User: One phenylalanine on a helix of the target draws side chains from both helices of a small binder. The target is a DUF551 domain-containing protein from Streptomyces, and the binder is a 68-residue minibinder.
Target sequence: MDTEAKSYPLPDGRDIGEAVDSALKASHAADLRLGRVMAVVTAAAVRDVLTDCDHDAPFDAEWVEVTETGDGSLFATGWYWSASGERTAFEDVIGDPANKVFDINEWTPHLDETNREVWQPISERLPDDSDGRAMWRINLAAAAALPLA
Starting binder sequence: MSLRDKEEEFFKEFKEVNKKYLPEYQKKYAENPGASILEILYDATKEIREEFKKRYEEMVKEYKKENK

The predicted pose of the binder on its target:
């Protein structure tokens, strides 16, 4: 008789609403934490590229240049900026274009629209690239200083 | 297809593969609490990272040969 119709109890609608709000806030916080971690990882990757992983070696990089892809992820252009403001190609320092693009672009695409409020404030807008994509430079010291937790 | 387009497709794939390593990354981090986060990331992704780096280098080399 009752096998065709089913009903089930539900929590109070206020409790459901609070659970939804809490879950969405936790999801957003996780997105922002990933953004902070990947900004730190990007700064570390730039250092490693420029120093050949010698953590005691000096290097002269203040900003890394990125462009936004069509889906909002960041893609390193192969350029960085020295503390004096000079725009420098990674190729001129390390020679191999594949190394500089790969070792940085392994991480920068994790900076995306879900965590823009993390990376945009530590970045400066640059003129659009030749394809009309938004370009930025990310402050490496600011990225490295972001909290990991 | 331009080199940039090929690179974006490549790193989109690599991004998704990296996401799958998050549980393995967390496991290795727990086993090495004194290690730096970057060292743990490199260790956790070493084999797949070396595979993708080799593929990336081949893609760039092939592109340059075809577009001289």
């Amino acid at each position: 008789m009752d096998t065709e119709a089913k009903s089930y109890p539900l929590p109070d609608g206020r409790d459901i609403g609070e659970a939804v709000d809490s879950a969405l806030k936790a999801s957003h916080a996780a997105d922002l934490r990933l953004g902070r971690v990947m900004a730190v990882v990007t700064a570390a990757a730039v250092r490693d590229v420029l120093t050949d992983c010698d953590h005691d070696a000096p290097f002269d990089a203040e900003w890394v240049e990125v462009t936004e892809t069509g889906d909002g992820s960041l893609f390193a252009t192969g350029w960085y900026w020295s503390a004096s403001g000079e725009r420098t190609a990674f190729e001129d320092v390390i020679g191999d274009p594949a190394n500089k693009v790969f070792d940085i672009n392994e991480w920068t695409p994790h900076l995306d629209e879900t965590n823009r409020e993390v990376w945009q404030p530590i970045s400066e807008r640059l003129p659009d690239d030749s394809d009309g994509r938004a370009m930025w430079r990310i402050n490496l010291a600011a990225a490295a200083a972001l909290p990991l937790a | 297809m331009s080199l940039r387009d090929k690179e974006e497709e490549f790193f989109k794939e690599f991004k998704e593969v990296n996401k799958k390593y998050l549980p393995e990354y967390q496991k290795k981090y727990a086993e090495n609490p004194g290690a730096s986060i970057l060292e743990i990331l490199y260790d956790a992704t070493k084999e797949i990272r070396e595979e993708f780096k080799k593929r990336y280098e081949e893609m760039v080399k092939e592109y340059k040969k075809e577009n001289k």
Which residue is it, and how is anything here known?

Expert: It is the target's Phe102. In the starting model, the binder's Phe10, Phe11 and Phe14 reach it from the first helix, and Arg49, Phe52, Lys53 and Tyr56 from the second. Acidic target residues lie around it: Asp103 and Glu106 close by, with Asp112, Asp129 and Asp131 in loops. The binder's Arg4, Lys15, Arg49 and Lys53 form salt bridges with them. All of this is computed: the structures are models, and each verdict on binding comes from a predicted score for the interface, not from an experiment. Whether any of these designs really binds is unknown.

User: Round one pairs Phe14Trp on the first helix with Lys64Asn near the end of the second. Is the Phe14Trp/Lys64Asn variant predicted to be the better binder here?

Expert: No, it is predicted to be worse, so the starting design stays the best design so far. Phe14 lies against the target's Phe102 and Glu106, while Lys64 only grazes Pro97. The model gives no trustworthy placement for either new side chain. Tryptophan is bulkier than phenylalanine and may fit poorly here, but the paired replacement leaves the blame unassigned.

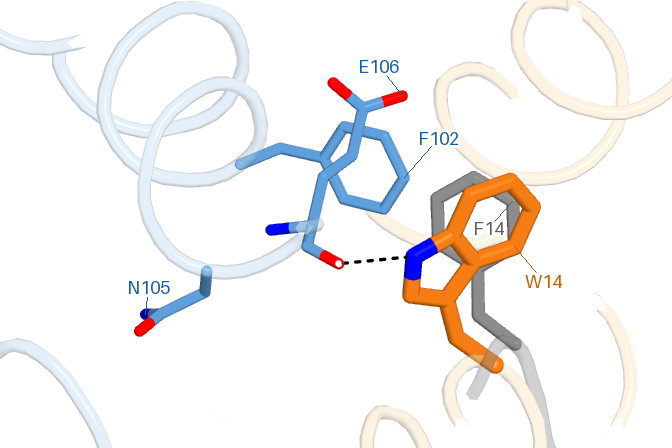
Phe14Trp close up, with the old side chain in gray, the new one in orange and the target's Phe102, Asn105 and Glu106 in blue. Here and below, any dashes link polar atoms that lie close in one sampled model; the text goes by what most predictions agree on, which may be fewer bonds.

User: Round two changes one residue in the middle of the first helix, Lys15Tyr. If it were made, would binding to the target suffer?

Expert: Yes, binding is predicted to suffer badly, and the replacement is dropped. Lys15 has a dense set of contacts: a salt bridge with the target's Asp112, hydrogen bonds to Ser73 and to the backbone of Pro109, and packing against Pro109 and His110. The new tyrosine has no reliable modelled position. A likely reason for the drop is that tyrosine brings no positive charge to set against Asp112.

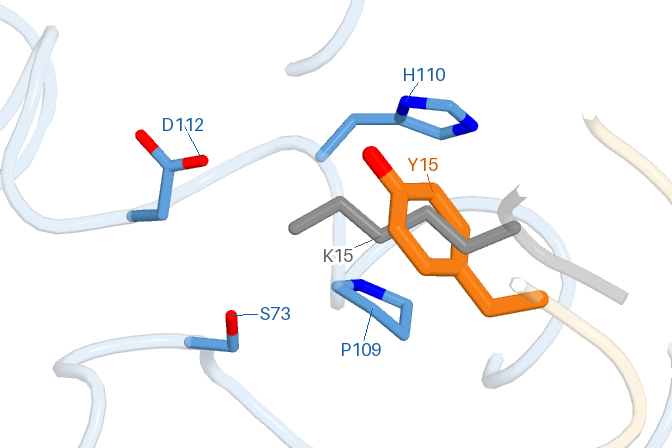
Lys15Tyr close up, with the target's Ser73, Pro109, His110 and Asp112.

User: Round three tries a much smaller residue at the same place. True or false: relative to the best design so far, Lys15Ala would favor binding to the target.

Expert: False; it is predicted to disfavor binding, though the drop is less severe than with tyrosine. Ala15 keeps only a faint touch on the target's Pro109 and His110, and the salt bridge and both hydrogen bonds are gone. Elsewhere, the binder's Arg4 loses its salt bridge with Asp131 and Glu7 its contact with Phe75. Alanine is short and uncharged, so it probably cannot replace what lysine does beside Asp112. Lys15 stays.

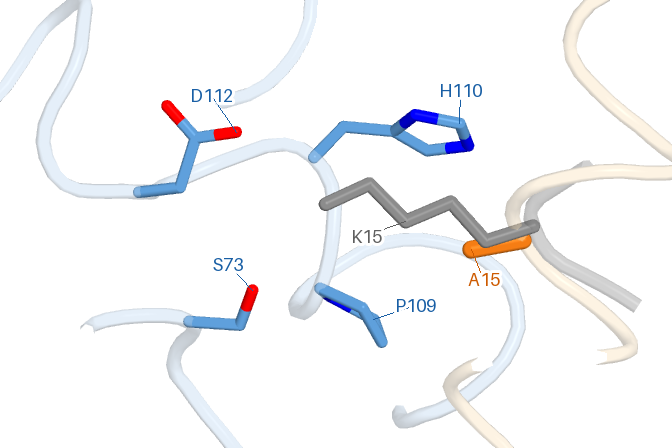
Lys15Ala close up, with the target's Ser73, Pro109, His110 and Asp112.

User: Round four combines Gln26Asp, late in the first helix, with Lys53Arg in the second. Would Gln26Asp/Lys53Arg strengthen how the binder grips the target?

Expert: Yes, it is predicted to strengthen binding, and both replacements are carried forward. Gln26 had no steady contact with the target; Asp26 forms a salt bridge with the target's Arg33. Arg53 keeps the salt bridge with Asp103 and the packing on Phe102, but loses lysine's contacts with Asn99. The binder's Arg49 also gives up its packing on Phe102. The new pairing of opposite charges at Arg33 is a plausible source of the gain, though the two replacements are not separated.

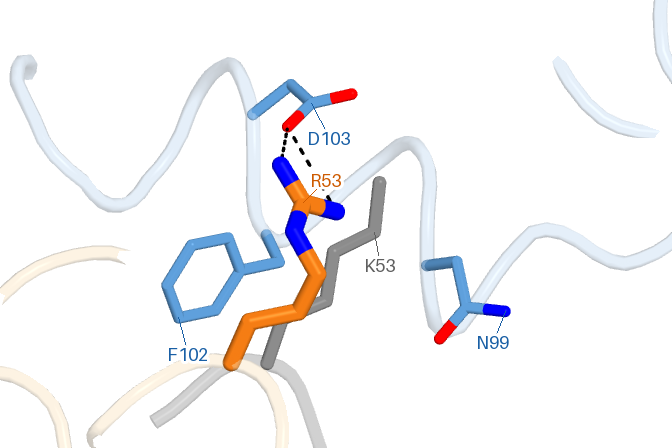
Lys53Arg close up, with the target's Asn99, Phe102 and Asp103.

User: Round five returns to position 14 with a single replacement, Phe14Tyr. Is this variant predicted to be the better binder here?

Expert: Yes, it is predicted to be better, and Tyr14 joins the best design so far. The new ring still lies against the target's Phe102 and Glu106, and it adds a hydrogen bond to Glu106. The binder's Leu38 also picks up a contact with Ala45. Tyrosine keeps the aromatic ring and adds a polar hydroxyl, which probably suits a spot shared by a phenylalanine and a glutamate.

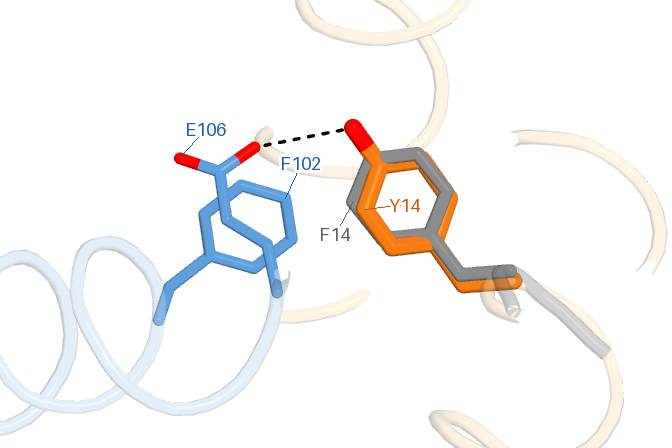
Phe14Tyr close up, with the target's Phe102 and Glu106.

User: Round six enlarges a greasy residue on the first helix, Leu22Phe. If it were made, would binding to the target suffer?

Expert: No, it is predicted to hold steady, and with no clear gain Leu22 remains. Leucine rests on the target's Met38; phenylalanine covers Met38 and also reaches Leu34 and His110. The larger ring plainly finds more to touch, yet the prediction hardly moves, and the contacts don't say why.

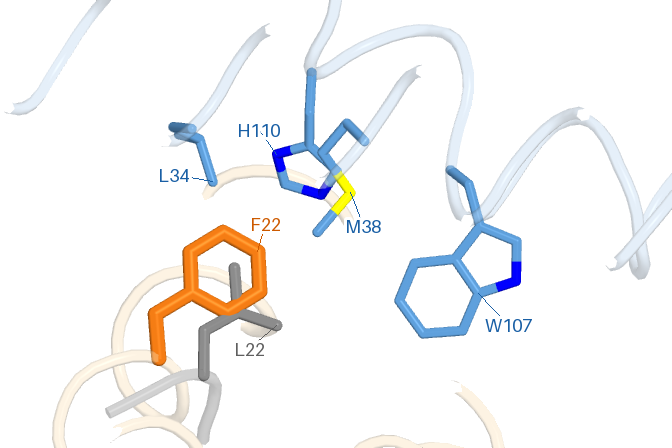
Leu22Phe close up, with the target's Leu34, Met38, Trp107 and His110.

User: Round seven puts asparagine at two places on the second helix. True or false: relative to the best design so far, Leu38Asn/Glu57Asn would favor binding to the target.

Expert: False; it is predicted to disfavor binding, so both originals stay. Leu38 nestles among the target's Ala44, Ala45, Asp48 and Trp107. Asn38 trades all of that for one hydrogen bond to Asp48. At position 57, the hydrogen bond to the target's Asn99 survives but the packing on it goes. Placing a polar side chain against a largely nonpolar patch is a likely part of the cost, although the pair was judged together.

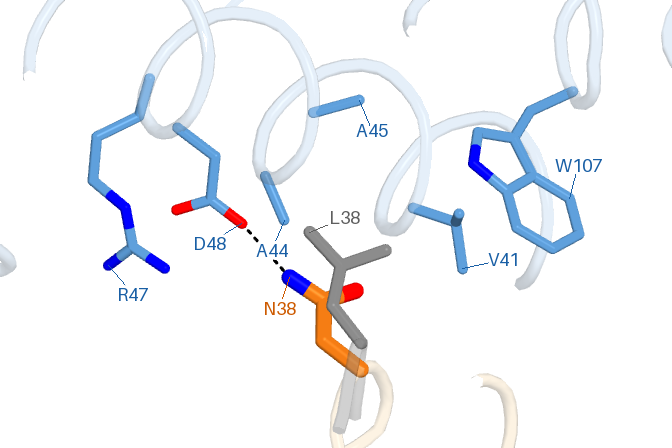
Leu38Asn close up, with the target's Val41, Ala44, Ala45, Arg47, Asp48 and Trp107.

User: Round eight tests Lys15Tyr again, now alongside Arg53Trp. Would Lys15Tyr/Arg53Trp strengthen how the binder grips the target?

Expert: No, it is predicted to weaken the grip severely, and neither replacement is kept. Neither new side chain can be placed with any confidence. What is at stake is clear from the best design so far: Lys15 has its salt bridge with Asp112, and Arg53 has one with Asp103, a hydrogen bond to the backbone of Asn99 and packing on Phe102. Two positive charges facing acidic residues are removed at once, which probably hurts. Lys15Tyr alone did badly in round two, so Arg53Trp cannot be judged from this result.

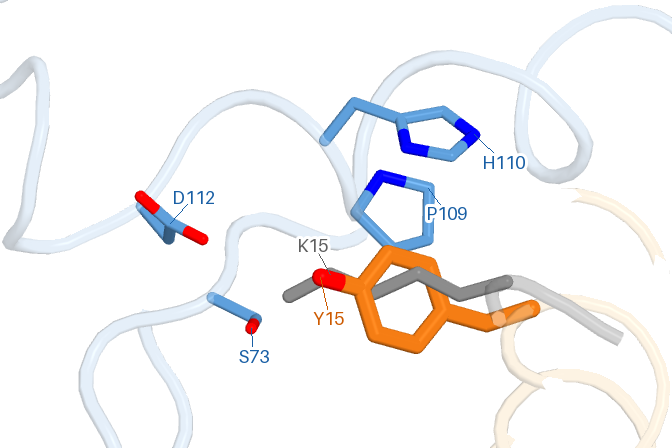
Lys15Tyr close up in the round-eight variant, with the target's Ser73, Pro109, His110 and Asp112.

User: Round nine makes one replacement on the first helix, Asn18Arg. Is this variant predicted to be the better binder here?

Expert: No, it is predicted to be far worse, and Asn18 stays. Asparagine forms a hydrogen bond to the target's His110. Arginine gives that up for a salt bridge with Glu106 and packing on Trp107. On paper that looks like a fair trade, so the listed contacts don't explain so large a fall. Arginine is much bigger than asparagine, and the space may not suit it.

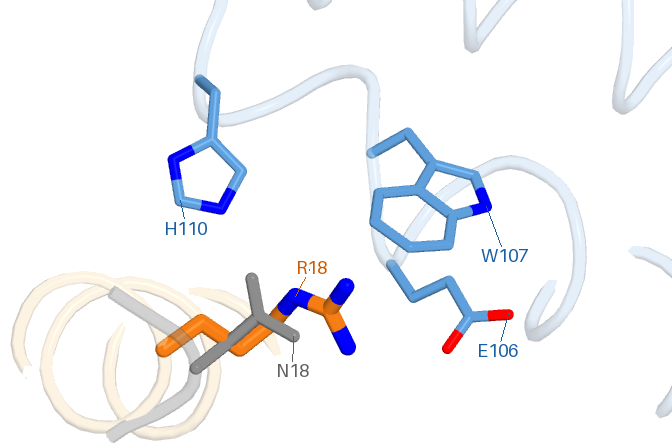
Asn18Arg close up, with the target's Glu106, Trp107 and His110.

User: Round ten changes Asp26 to asparagine and Glu57 to arginine. If Asp26Asn/Glu57Arg were made, would binding to the target suffer?

Expert: Yes, binding is predicted to suffer badly, so both acidic residues stay. Asn26 loses the salt bridge with the target's Arg33 and finds no steady partner. Arg57 keeps the hydrogen bond to the target's Asn99 but not the packing. Asparagine is about the size of aspartate but carries no charge, so the lost pairing with Arg33 may well contribute. Arg57 came with it, and its share is unknown.

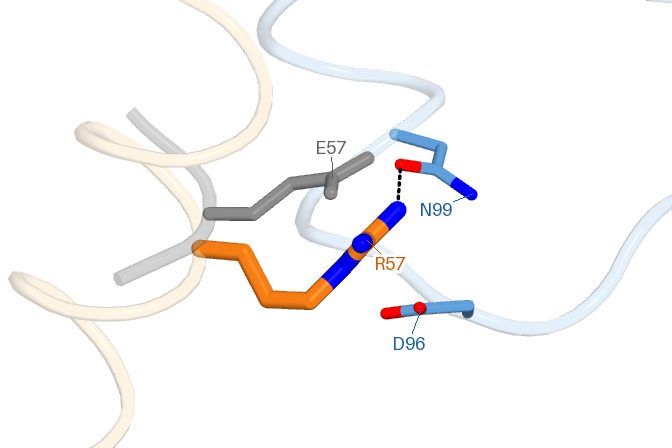
Glu57Arg close up, with the target's Asp96 and Asn99.

User: Round eleven is a single replacement late in the first helix. True or false: relative to the best design so far, Tyr25Asn would favor binding to the target.

Expert: False; it is predicted to disfavor binding, and Tyr25 is retained. Tyrosine makes only light contact with the target's Leu148, and asparagine makes no steady contact at all. The binder's Ile37 also loses its hold on Leu148. Two gains elsewhere, a salt bridge from Asp5 to the target's Arg133 and packing of Arg49 on Phe102, don't rescue the prediction. A small polar residue probably serves poorly where a large ring sat near a leucine.

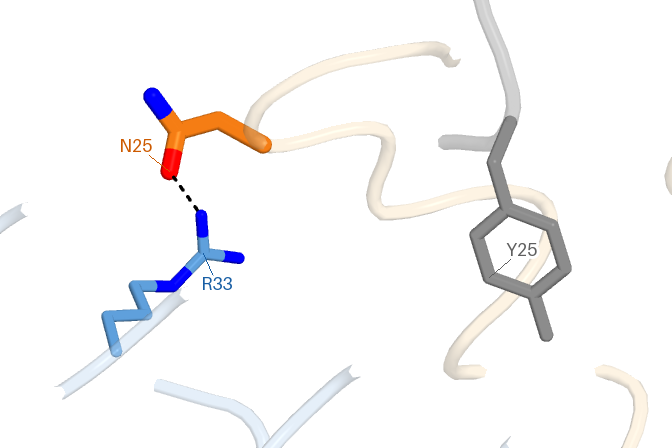
Tyr25Asn close up, with the old binder laid onto the new pose and the target's Arg33 drawn.

User: Round twelve brings back Leu22Phe and adds Tyr42Lys on the second helix. Would Leu22Phe/Tyr42Lys strengthen how the binder grips the target?

Expert: Yes, it is predicted to strengthen binding, and both replacements are carried forward. Phe22 again covers the target's Leu34, Met38 and His110. Tyr42 had rested on the target's Trp107, whereas Lys42 has only slight contact with Trp107 and Asp48. The binder's Glu39 now sits near Asp48, a like charge, and Leu38 no longer touches Asp48. These contacts don't explain the gain. Since Leu22Phe alone changed little, Lys42 seems to matter, either by itself or in combination with Phe22.

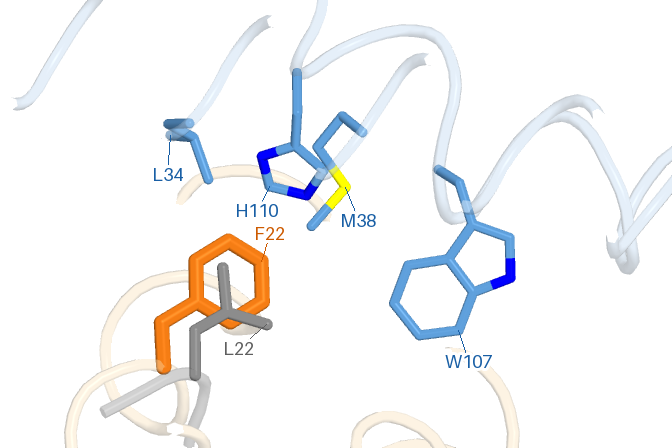
Leu22Phe close up in the round-twelve variant, with the target's Leu34, Met38, Trp107 and His110.

User: Round thirteen changes two residues on the first helix, Glu7Leu and Phe22Met. Is the Glu7Leu/Phe22Met variant predicted to be the better binder here?

Expert: No, it is predicted to be worse, so Glu7 and Phe22 remain. Met22 still meets the target's Met38 but loses Leu34 and His110. Leu7 only brushes Phe75, which Glu7 had packed against. Losing the broad aromatic ring at position 22 may account for part of the drop, but the two replacements were made together.

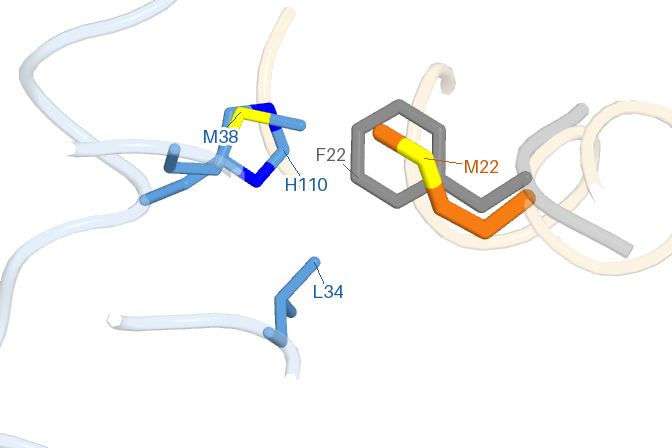
Phe22Met close up, with the target's Leu34, Met38 and His110.

User: Round fourteen changes two residues on the binder's second helix: Ile37Pro, near its start, and Ala44Ile, farther along. If Ile37Pro/Ala44Ile were made, would binding to the target suffer?

Expert: No, binding is predicted to improve by a large margin, and both replacements are carried forward. Ile37 touches the target's Val37, Val41 and Leu148; Pro37 keeps only Leu148. The binder's residue 44 has no steady contact with the target before or after. The binder's Tyr25 gains packing on the target's Val37. So small a change in contacts doesn't explain so large a gain, and neither replacement can claim it alone.

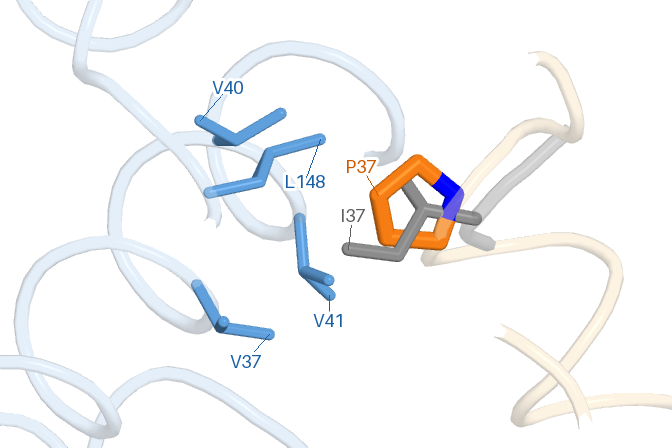
Ile37Pro close up, with the target's Val37, Val40, Val41 and Leu148.

User: Round fifteen places isoleucine at two positions on the second helix. True or false: relative to the best design so far, Leu41Ile/Tyr56Ile would favor binding to the target.

Expert: False; it is predicted to disfavor binding strongly, and both originals stay. Ile41 keeps the target's Trp107 but loses Val41. Ile56 keeps Phe102 but loses Ala98. The binder's Arg49 shifts from packing on Glu106 to packing on Trp107. Isoleucine has no aromatic ring, so it probably covers less beside Phe102 than Tyr56 does. The size of the fall goes beyond these modest losses, and the pair isn't separated.

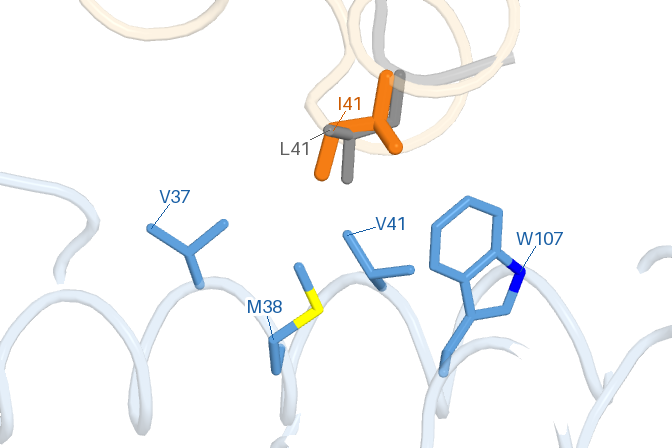
Leu41Ile close up, with the target's Val37, Met38, Val41 and Trp107.

User: Round sixteen replaces two arginines on the second helix. Would Arg49Met/Arg53Ala strengthen how the binder grips the target?

Expert: No, it is predicted to weaken the grip, so both arginines are kept. Arg49 forms salt bridges with the target's Asp103 and Glu106, and Arg53 forms another with Asp103. Met49 and Ala53 both still touch Phe102, but every one of those salt bridges is gone. Contacts made by the binder's Asn18, Tyr25 and Tyr29 disappear too, while Glu7 gains one with Phe75. Uncharged side chains cannot pair with the acidic residues here, which is the likeliest reason for the loss.

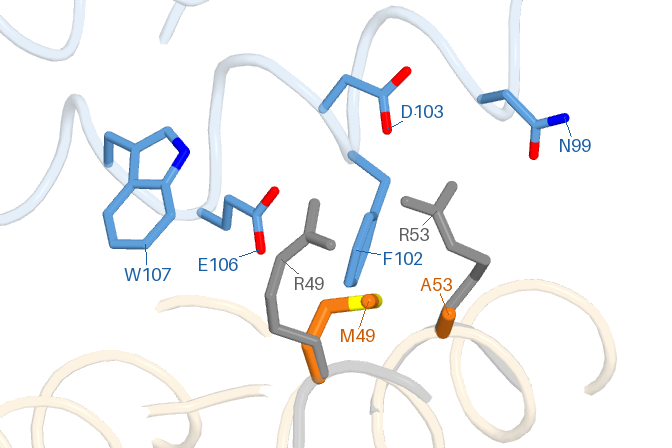
Arg49Met and Arg53Ala close up, with the target's Asn99, Phe102, Asp103, Glu106 and Trp107.

User: Round seventeen combines Lys42Glu with Glu57Gly, both on the second helix. Is the Lys42Glu/Glu57Gly variant predicted to be the better binder here?

Expert: No, it is predicted to be comparable, so the best design so far stands. Lys42 now forms a salt bridge with the target's Asp48; Glu42 loses it and only skims Trp107. Gly57 drops the hydrogen bond to the target's Asn99. The binder's Glu39 is no longer close to Asp48, and relief from that pairing of like charges may offset some of the loss. As a pair, at least, these replacements appear to be tolerated.

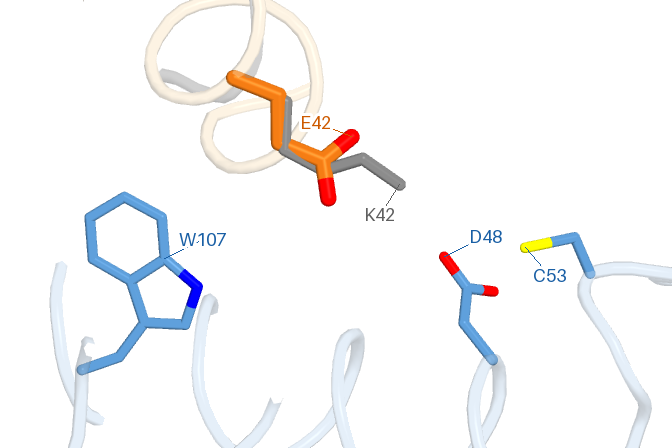
Lys42Glu close up, with the target's Asp48, Cys53 and Trp107.

User: Round eighteen changes Asn18 to leucine and Glu57 to methionine. If Asn18Leu/Glu57Met were made, would binding to the target suffer?

Expert: No, it is predicted to hold steady, and the originals remain. Asn18 now has a hydrogen bond to the backbone of the target's Glu106. Leu18 gives that up for slight contact with Glu106, Trp107 and His110. Met57 swaps its hydrogen bond to Asn99 for packing on Asn99 and Ala98. The binder's Glu7, Arg49 and Arg53 gain contacts, while Glu8 loses Phe75. These gains and losses may roughly cancel.

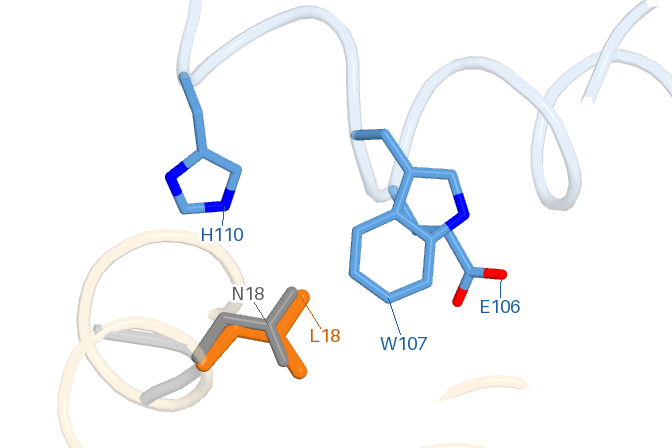
Asn18Leu close up, with the target's Glu106, Trp107 and His110.

User: Which design is the best overall, and how does it differ from the start?

Expert: It is the design from round fourteen, predicted to be far better than the start. It carries Phe14Tyr, Leu22Phe, Gln26Asp, Ile37Pro, Tyr42Lys, Ala44Ile and Lys53Arg.
Best binder sequence: MSLRDKEEEFFKEYKEVNKKYFPEYDKKYAENPGASPLEILKDITKEIREEFRKRYEEMVKEYKKENK

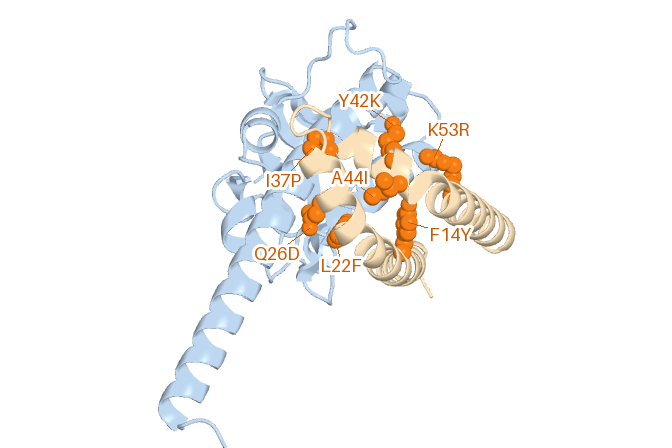
The whole final complex, with the target in pale blue, the binder in pale orange and the side chains that differ from the start as orange spheres.

User: What does this target want from a binder?

Expert: The predictions favor positive charge facing the target's acidic residues. Lys15, beside Asp112, is the clearest case: tyrosine and alanine each did worse there on their own. Arg49 and Arg53, facing Asp103 and Glu106, also look valuable, though they were stripped of charge only together. Negative charge is favored at position 26, opposite the target's Arg33, but both tests of that position included a second replacement.

Around Phe102, the predictions favor aromatic side chains. Tyr14 has the best support, having gained on its own by adding a hydrogen bond to Glu106. Tyr56 fits the same picture, but was tested only in a pair. Phe10, Phe11 and Phe52 also meet Phe102 and were never varied, so their importance is inferred from contacts alone.

The nonpolar stretch formed by Leu34, Met38, Val41, Ala44, Ala45 and Trp107 appears to want greasy cover from Phe22, Leu38 and Leu41. The evidence is softer there: Phe22 alone changed little, and the losses at all three positions came in pairs. Tyr25 is better kept than cut to asparagine. Pro37 with Ile44 is worth keeping as a pair, for reasons the contacts don't reveal.

What to avoid is removing the charge at Lys15, forcing arginine into position 18, or putting a polar residue where Leu38 sits, the last with less certainty. Position 57 looks more forgiving, since glycine and methionine there each appeared in a pair that held steady. A new contact is not proof of a gain either: Asn18Arg added a salt bridge and was still predicted to be far worse.